Engineer: The target is a head decoration protein from the Rhizobium/Agrobacterium group: MTDYKNAGGALQDQARKLQAVTPGSADFPLVAKGLLVLAAGDVTFIPVDNSDTETFTITGLAAGQYIPVITRRVTSATATVAAVIG

The starting design is a 73-residue minibinder: MSEFNRKAAERLLAQLREAKANGENTIEFPADGEDVQVELPGQSPLWLPAGQRIEMSEAFRDRLIKLVEEALQ

A model of the two together, with the target as the first chain:
Amino acid sequence: MTDYKNAGGALQDQARKLQAVTPGSADFPLVAKGLLVLAAGDVTFIPVDNSDTETFTITGLAAGQYIPVITRRVTSATATVAAVIG
Amino acid sequence: MSEFNRKAAERLLAQLREAKANGENTIEFPADGEDVQVELPGQSPLWLPAGQRIEMSEAFRDRLIKLVEEALQ
Repeated sequence: MTDYKNAGGALQDQARKLQAVTPGSADFPLVAKGLLVLAAGDVTFIPVDNSDTETFTITGLAAGQYIPVITRRVTSATATVAAVIG
Repeated sequence: MSEFNRKAAERLLAQLREAKANGENTIEFPADGEDVQVELPGQSPLWLPAGQRIEMSEAFRDRLIKLVEEALQ
């Protein structure tokens, strides 16, 4: 049996998962490598290195736009976004 | 060699300081530029989309000013 089958950490490093985001007051179960915009609008989020009160809002996001910020929470959004996990 | 991240950091700092002086928490980079990444001490680089309005909480704005100042020193 090769280490390939049991290298869960290596698979996570290479895996890309998109998880639909419901904005809220809780951190994601797993931090996102970035946010993918699925429908245009605004997003308010908390990057992984920020405190709960240190928000970042981008307005006028377009569908298909990628936010390459490691993110632990989306607090509000008029855009539709997916968390990129891997 | 271009001072790519330094020029972006200086521009960001100037905008953040102006916003703070005016009691505001919003910045916007020009639409005809490129997205910018600013290297910050002790954390992942900050990504700034070109041509989009960026709003920060006051706490983040104030901390970001200090981080960018440190990166420029």

Where do they meet?

Analyst: The binder's third strand and flanking loops pair, backbone to backbone, with target Thr55, Thr57 and Thr59. Binder side chains gather around target Phe56 and Ile58, and its second helix reaches target Asn50 and Glu54. Nothing here is measured: the structures and every effect on binding are computer predictions.

Engineer: Binder Pro49, in a loop, rests against target Ile58. Would Pro49 to Tyr help or hurt the interaction?

Analyst: Hurt, and badly, the prediction says. No reliable complex emerges, so the starting design remains the current lead. Proline probably shapes this loop while offering a compact nonpolar surface, and the bulkier, more flexible tyrosine may spoil both.

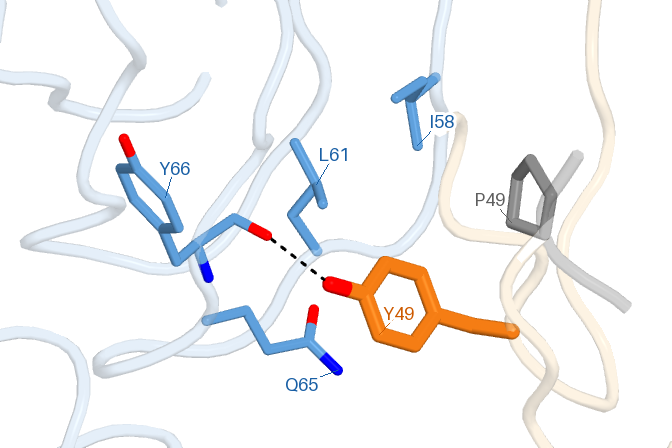
Pro49 to Tyr near target Ile58 and Gln65, with the old side chain gray, the new one orange and target residues blue. Here and below, any dashes link polar atoms that lie close in one sampled model; some don't hold up in repeat predictions, and the text doesn't count them.

Engineer: Leu46, on the binder's second strand, packs against target Phe56. Is Leu46 to His an upgrade?

Analyst: No, a large predicted downgrade, with no dependable placement on the target. A polar imidazole is probably a poor substitute for leucine beside that nonpolar ring.

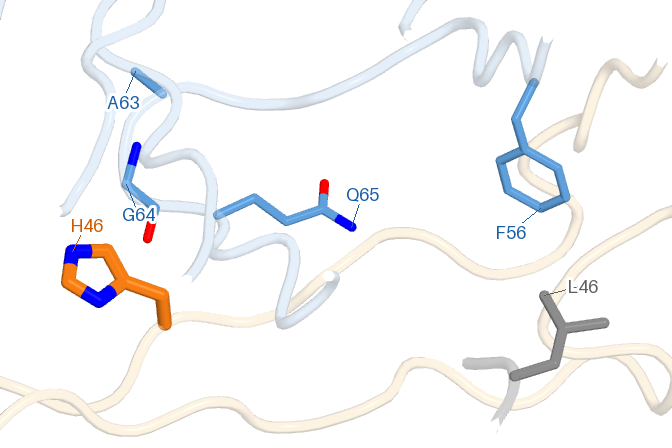
Leu46 to His, overlaid on the earlier design's pose, near target Phe56.

Engineer: Arg63, in the binder's second helix, hydrogen-bonds to target Asn50 and lies against Glu54, forming a salt bridge. What's the verdict on Arg63 to Tyr?

Analyst: Unfavorable: much weaker predicted binding, and an uncertain complex. Tyrosine has no positive charge to pair with the glutamate, and its rigid ring probably cannot match arginine's reach to both partners.

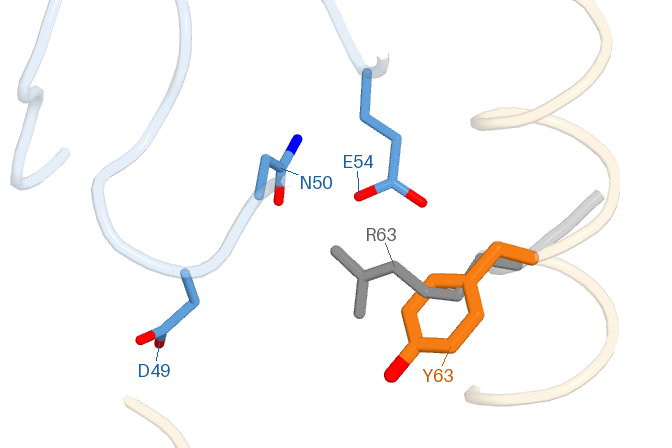
Arg63 to Tyr, overlaid on the earlier design's pose, near target Asn50 and Glu54.

Engineer: Glu55, on the binder's third strand, makes a backbone hydrogen bond with target Thr57. Would Glu55 to Ile help or hurt?

Analyst: Help, in the model, and this design becomes the current lead. Ile55 keeps the bond and adds packing against Thr57, although binder Arg53 loses one of its bonds to target Thr59. Isoleucine branches at its beta carbon, which favors strands and probably puts nonpolar surface right beside the threonine.

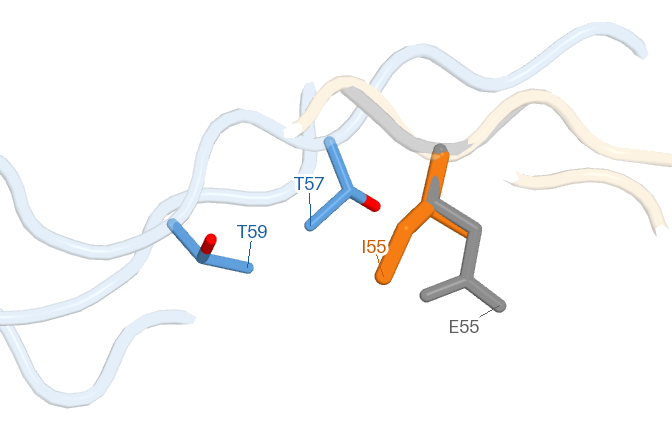
Glu55 to Ile beside target Thr57 and Thr59.

Engineer: The binder's loop residue Gln52 lies on target Ile58 and hydrogen-bonds to Gln65 and the Gly60 backbone. Is Gln52 to Glu an upgrade?

Analyst: No, a steep downgrade in predicted binding, without a credible docking arrangement. The shapes are nearly identical, but glutamate cannot donate hydrogen bonds from its side chain. It probably also brings an unpaired charge against Ile58.

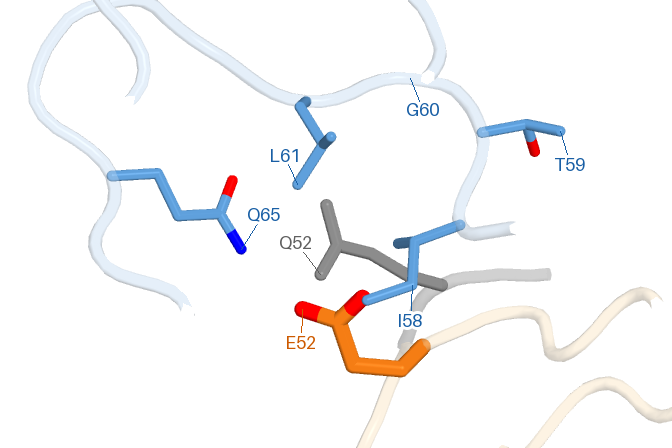
Gln52 to Glu, overlaid on the earlier design's pose, near target Ile58, Gly60 and Gln65.

Engineer: Ala59, in the binder's second helix, only grazes target Thr53 and Glu54. What's the verdict on Ala59 to Leu?

Analyst: Unfavorable: weaker predicted binding. Leucine makes the same glancing contact, so the extra bulk gains nothing visible. The contacts don't explain the decline.

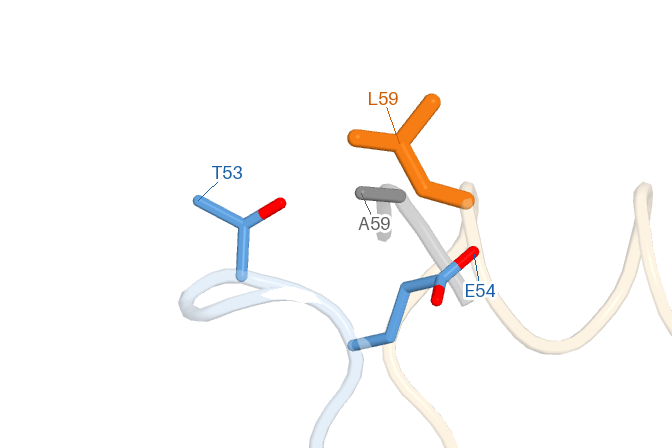
Ala59 to Leu beside target Thr53 and Glu54.

Engineer: Its neighbor Phe60 packs against target Asn50, Glu54 and Phe56. Would Phe60 to Asn help or hurt?

Analyst: Hurt, severely, by the prediction, which no longer settles on a complex. A small polar amide probably cannot fill the space that the ring spans between those residues.

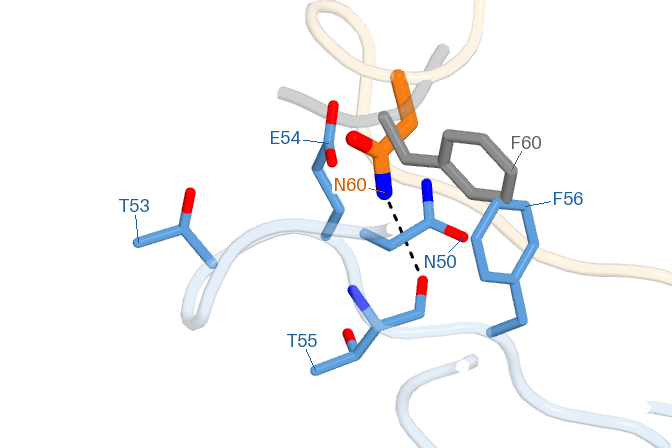
Phe60 to Asn among target Asn50, Glu54 and Phe56.

Engineer: Binder Met56, on the third strand, touches target Phe56. Is Met56 to Tyr an upgrade?

Analyst: No, a major computed downgrade, and the binder's placement becomes unreliable. Methionine can bend to fit a tight space, whereas a stiff ring with a hydroxyl may crowd it.

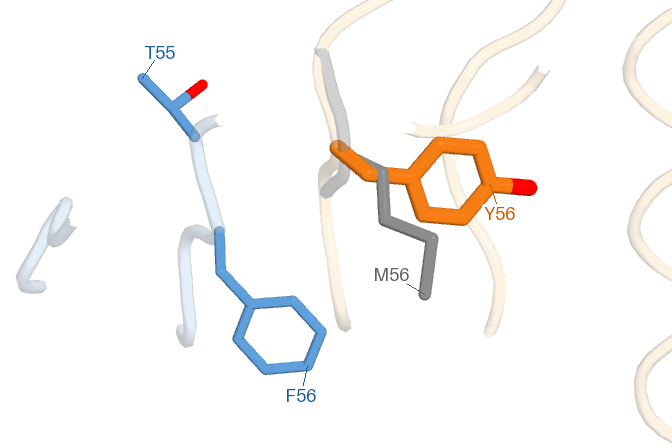
Met56 to Tyr near target Thr55 and Phe56.

Engineer: Back to binder Phe60, against target Asn50, Glu54 and Phe56. What's the verdict on Phe60 to Val?

Analyst: Unfavorable: far weaker predicted binding, with no trustworthy complex. Valine is nonpolar, so asparagine's polarity is unlikely to be the whole problem. Both lack the ring's size and flat face.

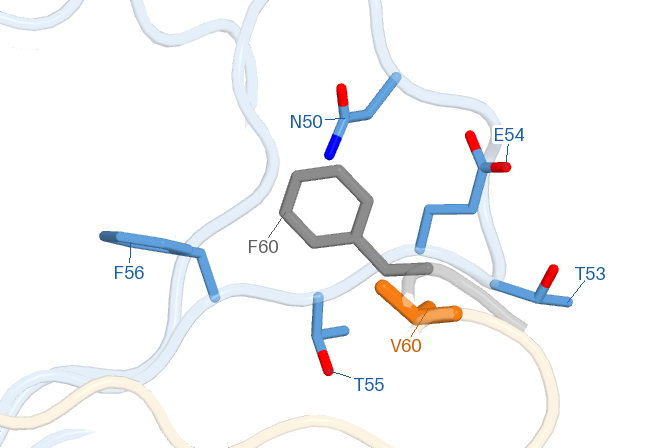
Phe60 to Val, overlaid on the earlier design's pose, among target Asn50, Glu54 and Phe56.

Engineer: Binder Leu46 still contacts target Phe56. Would Leu46 to Trp help or hurt?

Analyst: Hurt, heavily. The model cannot place the binder with any certainty. With histidine also faring poorly, the position seems to prefer leucine's aliphatic shape to a rigid ring.

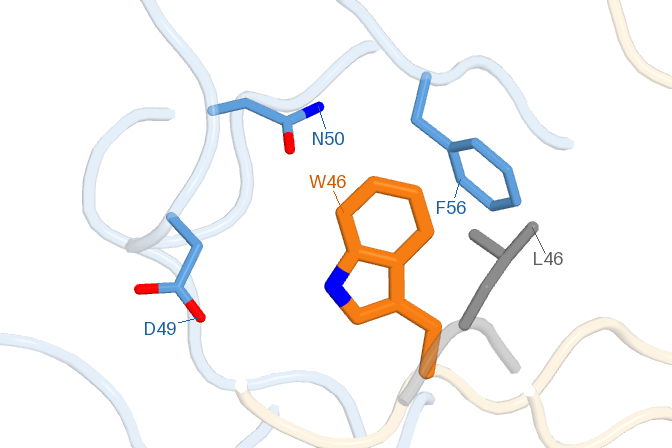
Leu46 to Trp, overlaid on the earlier design's pose, near target Asp49, Asn50 and Phe56.

Engineer: Leu48, on the binder's second strand, has no consistent target contact. Is Leu48 to Phe an upgrade?

Analyst: Yes, a large predicted upgrade, and it joins Ile55 in the current lead. Phe48 reaches target Phe56, probably filling a gap with ring-to-ring packing. The neighbors adjust: binder Leu46 moves from target Phe56 to Pro47, and binder Gln43 trades packing on Asp49 for a hydrogen bond to Asn50. Binder Arg53 regains its bond to Thr59, while Trp47 loses touch with target Val69.

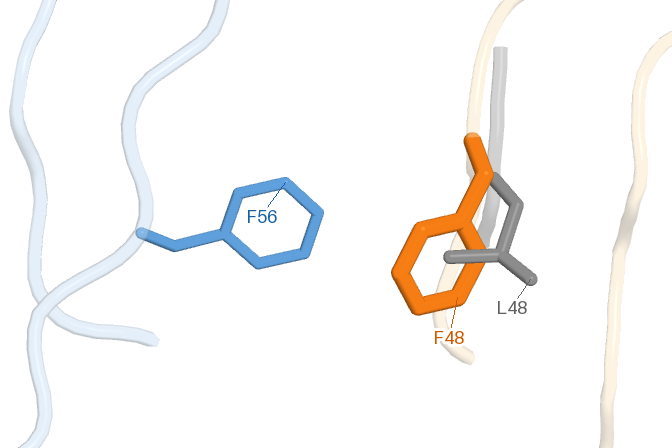
Leu48 to Phe beside target Phe56.

Engineer: With binder Phe48 now against target Phe56, what's the verdict on Phe48 to Tyr?

Analyst: Unfavorable: weaker predicted binding, so Phe48 stays. Tyrosine keeps the ring contact, and binder Gln52 even gains a hydrogen bond to the target's Thr59 backbone. The contacts don't account for the loss, though partly burying a hydroxyl could carry a cost.

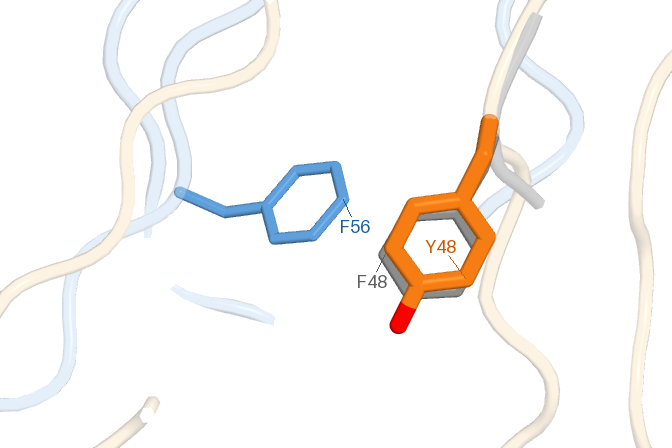
Phe48 to Tyr beside target Phe56.

Engineer: Binder Phe60 still spans target Asn50, Glu54 and Phe56. Would Phe60 to Ile help or hurt?

Analyst: Hurt, greatly, and the predicted complex is again in doubt. Even this larger aliphatic side chain falls short, which suggests that the broad aromatic face matters. Like valine and asparagine, isoleucine is also not an ideal helix former.

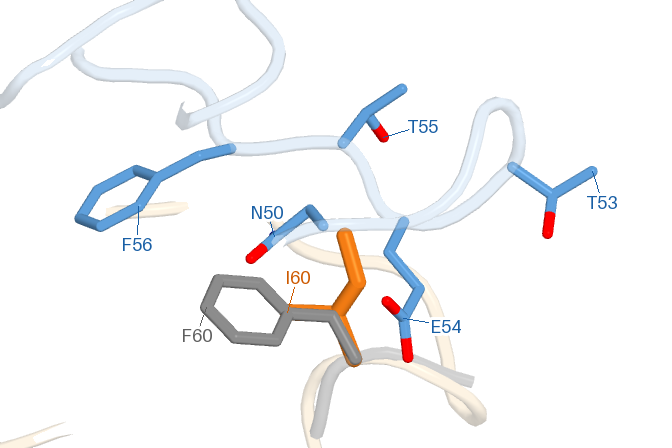
Phe60 to Ile, overlaid on the earlier design's pose, among target Asn50, Glu54 and Phe56.

Engineer: Binder Ile55 has both a backbone bond and side-chain packing with target Thr57. Is Ile55 to Ser an upgrade?

Analyst: No, a predicted downgrade. The backbone bond survives but the packing goes, presumably because serine is too small to cover the threonine.

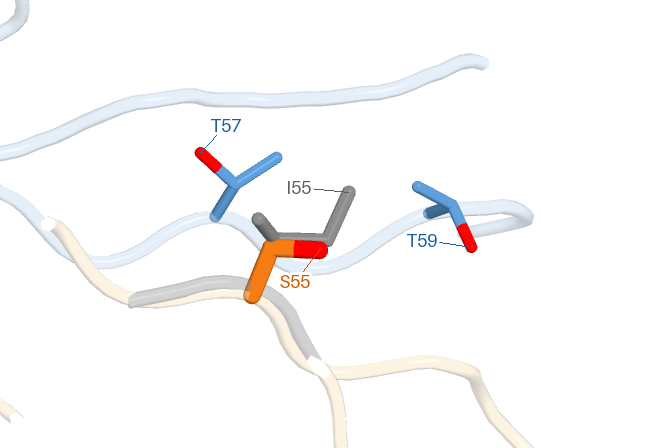
Ile55 to Ser beside target Thr57 and Thr59.

Engineer: Ala9, in the binder's first helix, makes no regular contact with the target. What's the verdict on Ala9 to His?

Analyst: Favorable: stronger predicted binding, and His9 enters the current lead. It makes no regular contact either. Elsewhere, binder Ser44 gains hydrogen bonding to target Asp49, Gln43 packs on Asp49 again, and Trp47 recovers target Val69. The effect looks indirect, perhaps a small shift in the binder's fold, but the contacts don't reveal how.

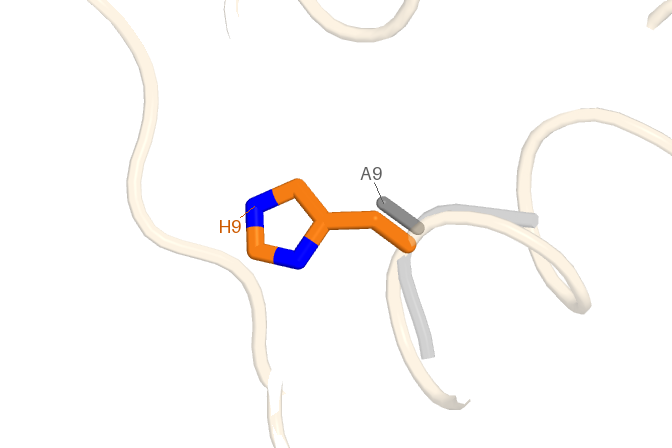
Ala9 to His, with no target residue close enough to be drawn.

Engineer: Returning to binder Ile55, bonded to and packed against target Thr57, would Ile55 to Leu help or hurt?

Analyst: Hurt, according to the model. Leucine holds the backbone bond but loses the packing. It matches isoleucine in size and branches one carbon farther out, so shape appears to count. Glutamate, serine and leucine all lack the beta branch.

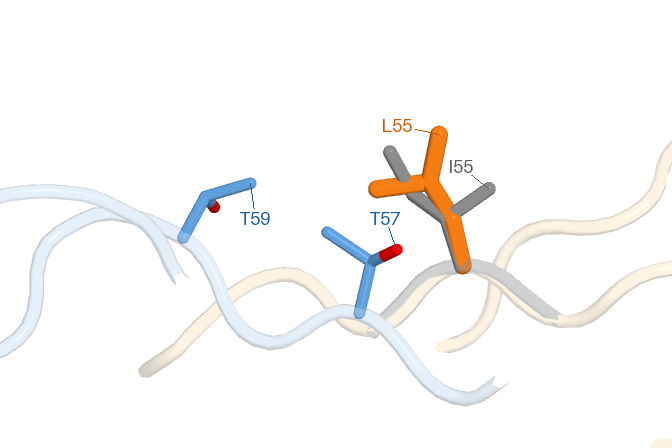
Ile55 to Leu beside target Thr57 and Thr59.

Engineer: The side chain of binder Ser57, in a loop, hydrogen-bonds to the backbone of target Thr53 and Thr55, and its own backbone pairs with Thr55. Is Ser57 to Asn an upgrade?

Analyst: No, a computed downgrade. Only the bond to Thr53 remains. The longer side chain probably holds the backbones apart where serine's short hydroxyl lets them meet.

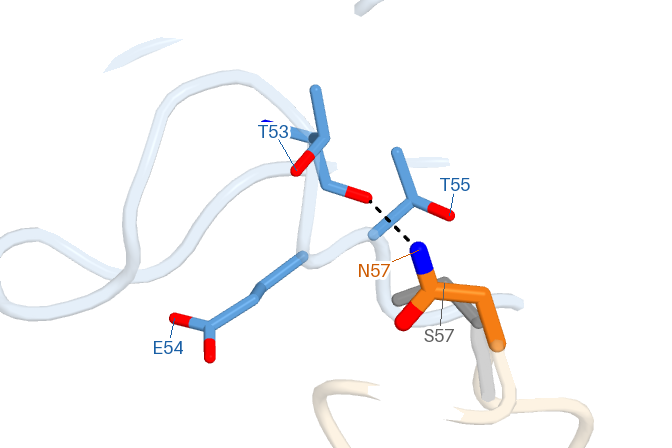
Ser57 to Asn beside target Thr53, Glu54 and Thr55.

Engineer: Binder Gln52 still rests on target Ile58 and bonds to Gly60 and Gln65. What's the verdict on Gln52 to Ser?

Analyst: Unfavorable: much weaker predicted binding. Serine merely brushes target Ile58 and Thr59, and both hydrogen bonds vanish. Binder Trp47 swaps target Val69 for Tyr66, and Ser57 loses a bond to Thr55. New packing by binder Ile54 on Ile58 and Met56 on Phe56 doesn't compensate. Together with the glutamate result, this suggests a need for both glutamine's length and its neutral amide.

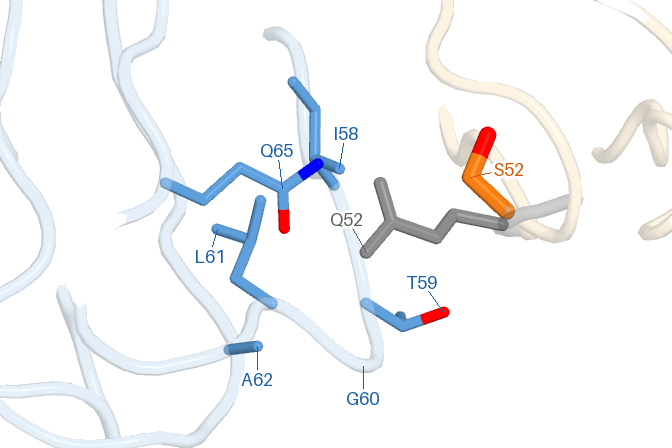
Gln52 to Ser near target Ile58, Gly60 and Gln65.

Engineer: Which design comes out best overall?

Analyst: The one carrying Glu55 to Ile, Leu48 to Phe and Ala9 to His. Its interface is confidently modelled, and its predicted binding is far better than the starting design's: MSEFNRKAHERLLAQLREAKANGENTIEFPADGEDVQVELPGQSPLWFPAGQRIIMSEAFRDRLIKLVEEALQ

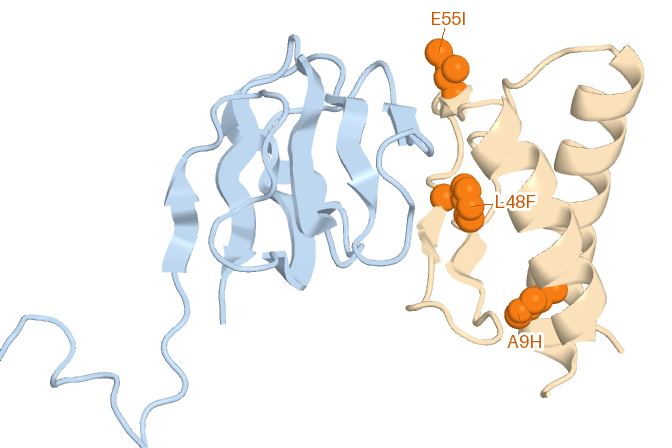
The final complex, with the target pale blue, the binder pale orange and the side chains that differ from the start as orange spheres.

Engineer: What does this target want from a binder?

Analyst: The predictions favor backbone pairing along target Thr55 to Thr59, supported by beta-branched Ile55 and short, polar Ser57 on the binder. They favor nonpolar cover for target Phe56, from binder Phe48, Phe60 and the unedited Ile54, with Leu46 and Met56 retained nearby. Around target Ile58, they favor compact Pro49 and the long, neutral amide of Gln52. Positively charged Arg63 suits target Glu54 and Asn50. Binder Trp47 covers target Ile67 to Val69, though no edit tests it, and His9 seems to help indirectly.

They disfavor rings at binder positions 46, 56 and 63, tyrosine at 48 or 49, smaller nonaromatic residues at 60, an acidic or short side chain at 52, loss of the beta branch at 55, and added bulk at 57 or 59.